Side-chain changes in a minibinder against 5-formyltetrahydrofolate cyclo-ligase

The starting design is a 63-residue minibinder that lays its second strand alongside the C-terminal strand of 5-formyltetrahydrofolate cyclo-ligase from Pseudanabaenaceae. All structures and binding effects described here are computed, and none has been measured.

Target: MEAVLQKKSLRRDAIASRQAIPPDIWQRHSQSICQHLAQWQIFQQAQVVLAYQSFCQEPDLSDLWQKFPDKIWGFPRCVGKDLVWHQVNIFELQASHEACMDIGSLGIKEPCPQLPEIDLEQVDMIFVPAVACDRTGYRLGYGGGFYDRWLSDQTGDKVGIIFADYFLAQLPHEDWDVPMQAICTELGIFEVI

Starting design: MDLKELIEIIEELLESGNYKFSIDYIFKDPDRDKYNRIYFDYPDGDEETVREIIEFLKRLLEV

Backbone model:
Amino acid sequence: MEAVLQKKSLRRDAIASRQAIPPDIWQRHSQSICQHLAQWQIFQQAQVVLAYQSFCQEPDLSDLWQKFPDKIWGFPRCVGKDLVWHQVNIFELQASHEACMDIGSLGIKEPCPQLPEIDLEQVDMIFVPAVACDRTGYRLGYGGGFYDRWLSDQTGDKVGIIFADYFLAQLPHEDWDVPMQAICTELGIFEVI
Amino acid sequence: MDLKELIEIIEELLESGNYKFSIDYIFKDPDRDKYNRIYFDYPDGDEETVREIIEFLKRLLEV
């Protein structure tokens, strides 16, 4: 079976399984992920962190940025096929999501375009959403290619965020796919050295 | 050190009833000439969590 067909089947099955997770379990696993990241020395030392707003039952990282509002947090906005990253003040986000965020074309929350852009050369850590990850650091995305196209140019630590059931031994991957430096699940942190 | 040795270490915790633990473990990837590092930190762990970790690590060995 070709890698493209394997990816499509795996993506479909993983998304369906994740959407079936009961909300209380989803919340507890998200909280565990945030706890592991909060205790991780590499994250504690990071000043500029890029994150994502949860979509389609992705792990929710909001407890993490609420706990560390003094870090510089960046969130992505889709512009064509590219990502533009804006700094979001966490205190303002807590006070009113609608003051900082718009609803994008796919129903995903995006930072308002007027917010300051992140200086990408200063980014220490990038939390990357995924459908699945493997032991060698590769991730399976949603198929739109936004992170895939963007990540190859980034030097910050790339951290895949998934639930443990979607952390696999091996994924099909292409030579141009960008591996993660670490993967965090509700069970702990796995670094790819 | 390899991933199988880590599984054995965690299985010994399960057998001895030591569900509260912290592990920082470096191992050679079974399929690559590279290393991995895994952190488990469970000061308030329980038997169910230890069993989940064992099953998770065993799944990582599968292809």

Binder Y35, R37 and Y39 form backbone hydrogen bonds with target I193, E191 and I189, respectively. Binder F27, N36, I38 and L60 surround target F190, while F40, Y42 and helix residue F56 rest against target L187. In a binder loop, D29 and D31 form salt bridges with target R135.

Each variant is made from the template, the best design so far, and compared with it. Changes always refer to the binder, and residues numbered above 63 belong to the target.

1. R37Y gives a large predicted loss. Tyrosine keeps this strand position's backbone bond to E191 and its packing against E191 and I193, but nearby Y39 loses its side-chain hydrogen bond to E191. A flexible, positive side chain probably suits the acidic neighbour better than a rigid ring.

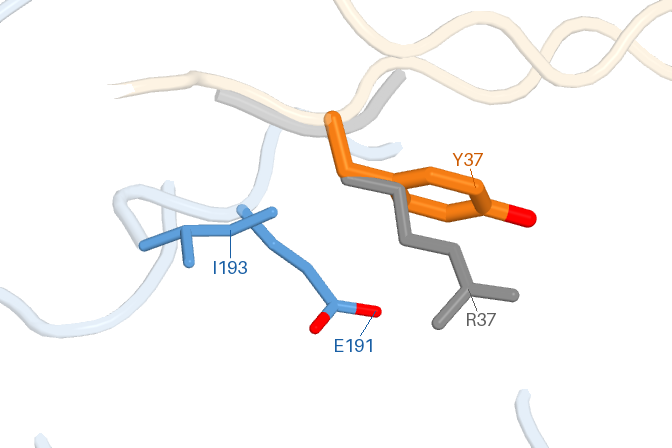
R37Y beside target E191 and I193, with the old side chain gray, the new one orange and target residues blue. Only one of the repeated predictions is pictured each time, with dashes for its possible hydrogen bonds; some don't hold up in repeat predictions, and the text doesn't count them.

2. With R32K, R37V and D41G, the modelled interaction gets much weaker. The binder cannot be placed reliably, so its new contacts are unknown. Valine removes the positive charge beside E191 and glycine may loosen the pairing strand, but neither effect can be separated from the loop change near T136.

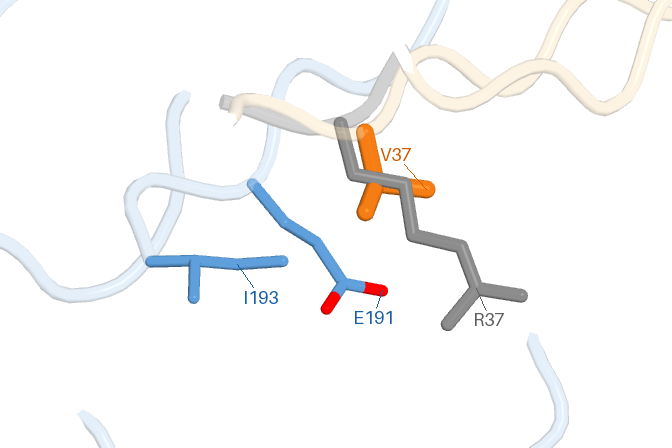
R37V with target E191 and I193.

3. R37K, Y39N and F56L leave predicted binding about level, and the template stays. Lysine preserves arginine's charge and contacts. N39 retains only the backbone bond to I189, while L56 still meets F167 and L187 but no longer A164. New contacts from helix residues E52 and R59 may offset these losses.

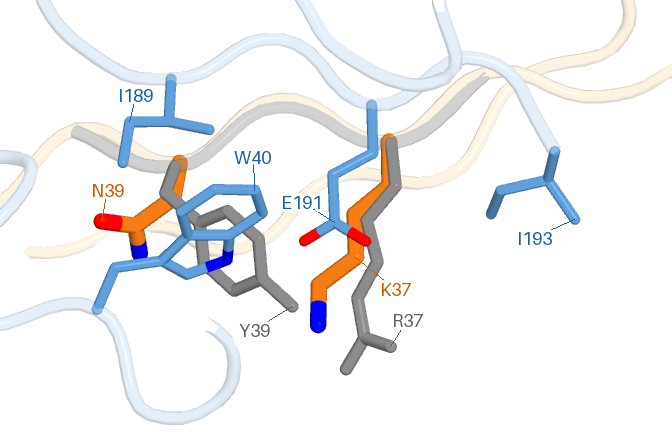
R37K and Y39N with target W40, I189, E191 and I193.

4. N36K, I38F and V63Y produce a predicted loss. On the strand, K36 adds a hydrogen bond to the R135 backbone and F38 reaches F167, while terminal Y63 makes no lasting contact. The salt bridge from D31 to R135 disappears, perhaps because lysine brings another positive charge close to that arginine.

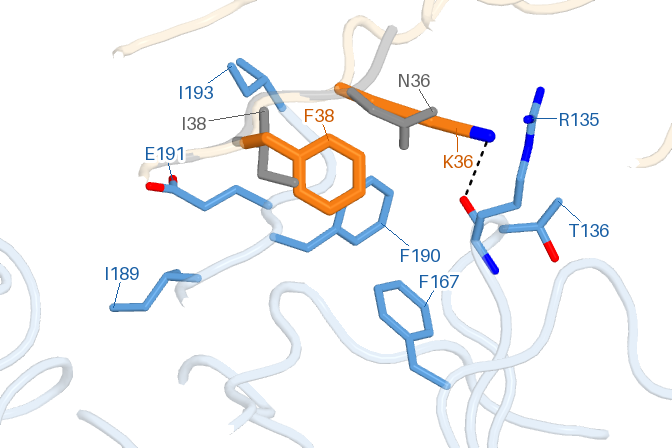
N36K and I38F with target R135, T136, F167, I189, F190, E191 and I193.

5. F27Y, N36F and Y39S weaken the modelled interaction sharply. F36 touches a broad patch that includes F167, F190 and V192, but Y27 on the first strand leaves F190, and S39 keeps only its backbone bond. The new ring may crowd its neighbours, although the cause is not isolated.

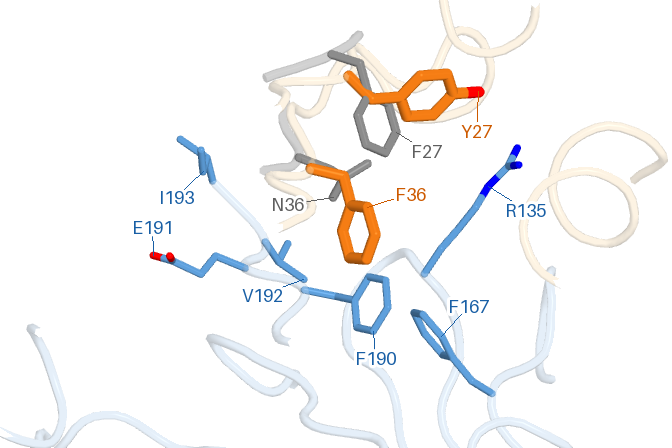
N36F and F27Y with target R135, F167, F190, E191, V192 and I193.

6. A large predicted loss follows Y42L. At the end of the pairing strand, tyrosine lies against L187 and hydrogen-bonds to its backbone. Leucine cannot make that side-chain bond and has no persistent target contact, suggesting that this site needs a polar group as well as bulk.

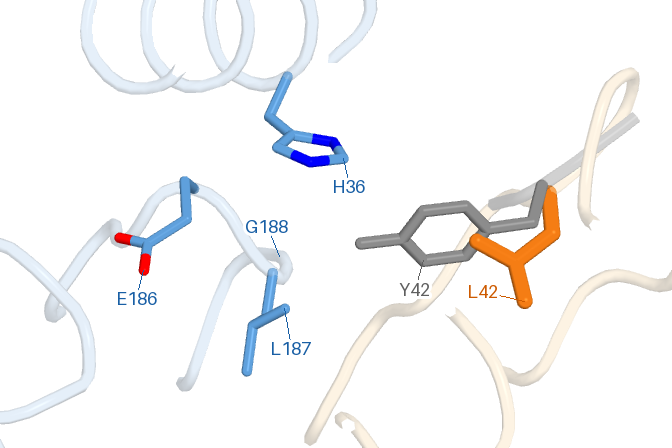
Y42L with target H36, E186, L187 and G188.

7. Y39I brings a predicted gain and becomes the template. Isoleucine gives up tyrosine's contacts with E191 but keeps the backbone bond and packing with I189, and R37 now forms a salt bridge with E191. A β-branched, nonpolar residue plausibly steadies the strand while leaving the glutamate available to arginine.

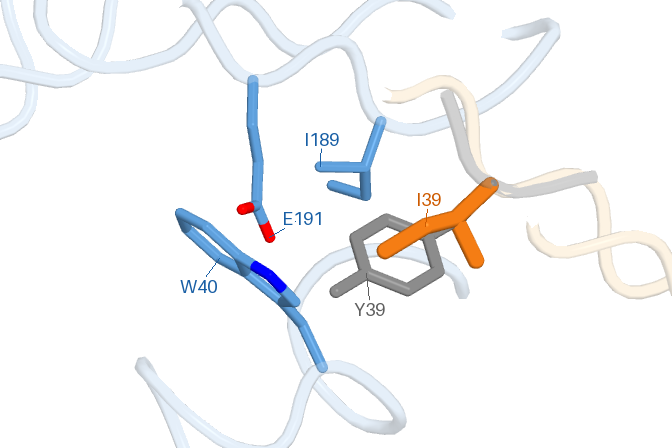
Y39I with target W40, I189 and E191.

8. With R32T, Y42H and F56L, the modelled interaction gets stronger, and all three are carried forward. T32 lets go of T136, and L56 covers F167 and L187 without reaching A164. H42 gives up tyrosine's contacts with E186 and target H36 but keeps the packing and hydrogen bond at L187 that leucine lacked. Binder E52 also gains contact with L187. No single change can be credited.

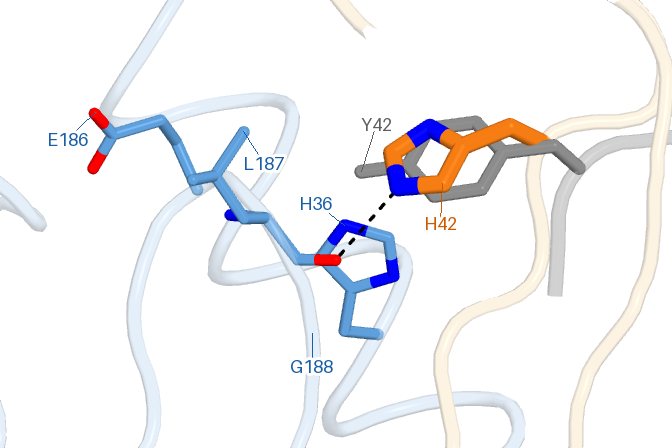
Y42H with target H36, E186, L187 and G188.

9. P30M, T32H and R59Q lead to a large predicted loss. M30 loses proline's contact with R135, whereas H32 reaches T136. In the helix, Q59 keeps the hydrogen bonds to the A164 and F167 backbones but no longer touches D165. A looser loop or the missing charge could contribute, but the contacts hardly explain a loss this size.

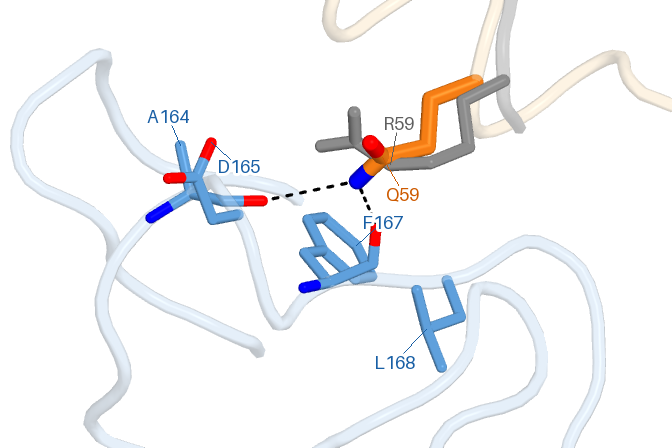
R59Q with target A164, D165, F167 and L168.

10. R37N, F40I and R59Y make the modelled interaction far weaker. No dependable binding arrangement emerges. The variant removes both the salt-bridge partner of E191 and the arginine that bonds to the A164 and F167 backbones, while also reshaping the side chain over L187 and G188. Any of these could matter.

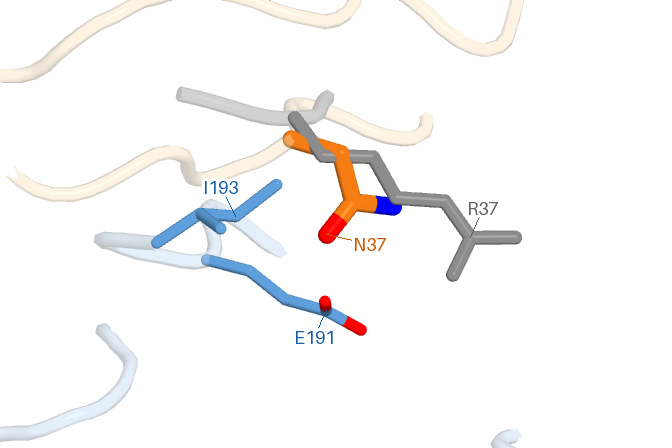
R37N with target E191 and I193, the variant superimposed on the template's pose.

11. D29H results in a predicted loss. Histidine still lies against R135 but lacks aspartate's salt bridge, and new hydrogen bonds from binder N36 and E62 do not make up the difference. This loop position appears to benefit from a negative charge facing the arginine.

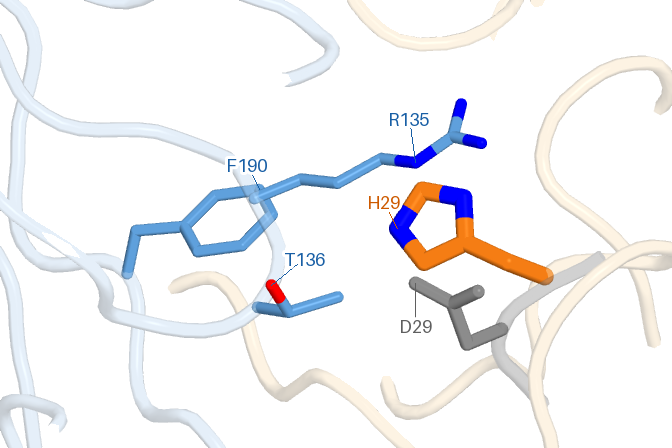
D29H with target R135, T136 and F190.

12. The combination of I39L, E52Y and L56R weakens the modelled interaction. L39 keeps isoleucine's contacts, and Y52 adds a hydrogen bond to E186. R56 forms a salt bridge with D165 but leaves F167, while R59 exchanges its bonds to the target backbone for a salt bridge with the same aspartate. The new charge pairs seem a poor trade for nonpolar packing and those bonds.

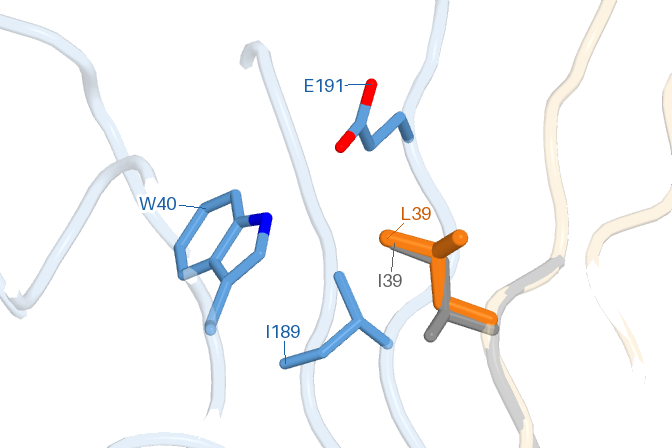
I39L with target W40, I189 and E191.

13. Y35E, N36L and F40L yield a predicted gain and enter the template together. E35 preserves the backbone bond to I193, and L40 only grazes the target. L36 spans F190 and V192, a nonpolar surface that plausibly suits leucine better than asparagine. Binder L56 also reaches F190 as F27 leaves it, and K34 engages T136, so the gain may reflect wider repacking.

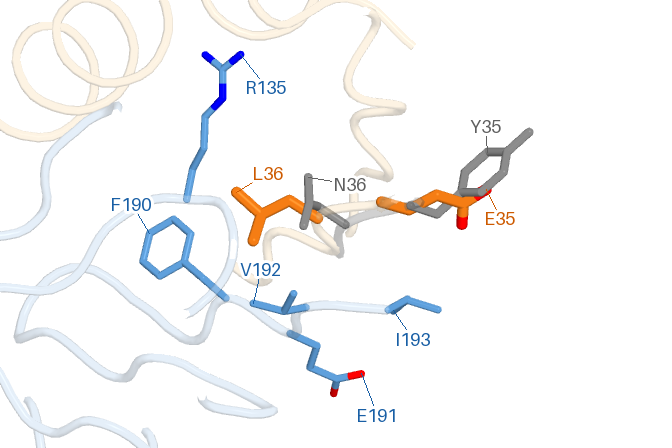
N36L and Y35E with target R135, F190, E191, V192 and I193.

14. L40P causes a large predicted loss. Both residues touch L187 and G188 only lightly, so direct contacts do not account for it. Proline lacks an amide hydrogen and restricts the backbone, which probably distorts the pairing strand.

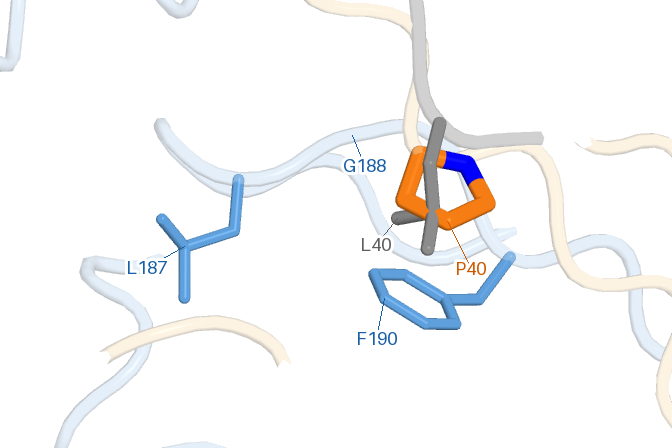
L40P with target L187, G188 and F190.

15. With D29N, R59V and L60V, the modelled interaction gets weaker. N29 loses the salt bridge to R135, echoing variant 11. In the helix, V59 cannot make arginine's bonds to A164 and F167, and V60 still meets F167 and L168 but loses the backbone bond to R135. Several polar links go at once, leaving their individual costs unknown.

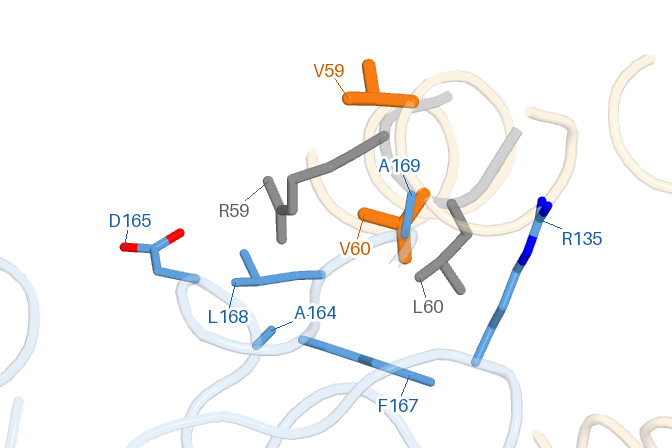
L60V and R59V with target R135, A164, D165, F167, L168 and A169.

16. E52Y, L60E and E62D give a large predicted loss. Y52 adds hydrogen bonds to target H29 and E186, while D62 stays clear of the target. E60 merely brushes F167 and L168, where leucine was seated, and the links from binder D31 and L60 to R135 vanish. A charge on this nonpolar patch is the likeliest cause, though it is not tested alone.

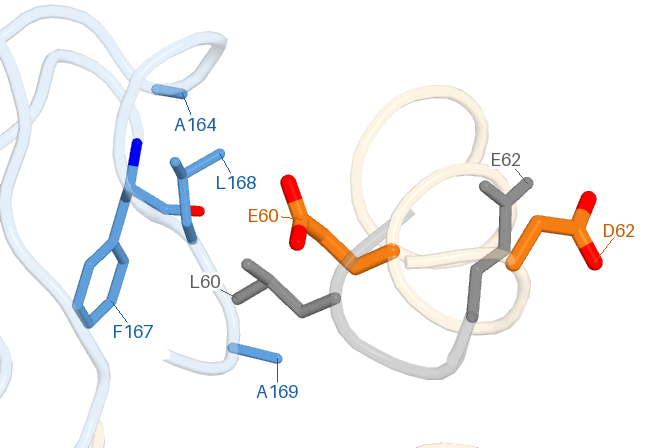
L60E and E62D with target A164, F167, L168 and A169, the template superimposed on the new pose.

The best design overall is variant 13, which shows a large predicted gain over the start and a confidently modelled interface. It carries R32T, Y35E, N36L, Y39I, F40L, Y42H and F56L.

Final design: MDLKELIEIIEELLESGNYKFSIDYIFKDPDTDKELRIILDHPDGDEETVREIIELLKRLLEV

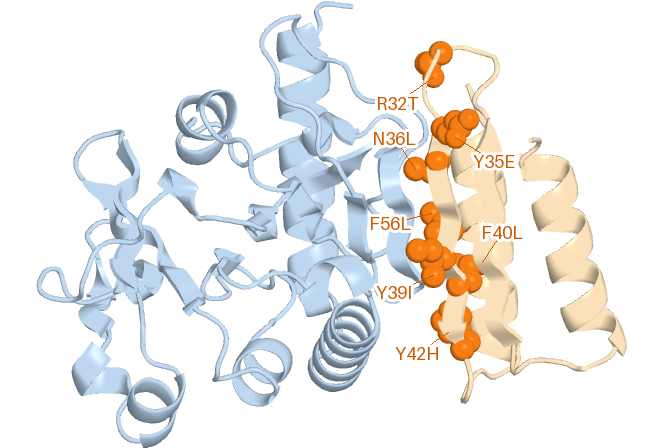
The final complex, with the target pale blue, the binder pale orange and side chains that differ from the start as orange spheres.

The predictions favor a binder strand that pairs with target I189, E191 and I193 through positions 39, 37 and 35. Position 37 is best served by a long, positive side chain, and 39 by isoleucine. Aliphatic residues at 36, 38, 56 and 60 suit the nonpolar surface formed by F167, L168, L187, F190 and V192. Around it, the preferred partners are acids at 29 and 31 for R135, a hydrogen-bonding ring at 42 for L187, and arginine at 59 for the A164 and F167 backbones.

The predictions argue against proline within the strand, an uncharged residue at 37, leucine at 42 and removal of the acid at 29. With less certainty, since these changes come only in combinations, they also disfavor charges at 56 or 60 and added aromatic bulk at 36 or 38.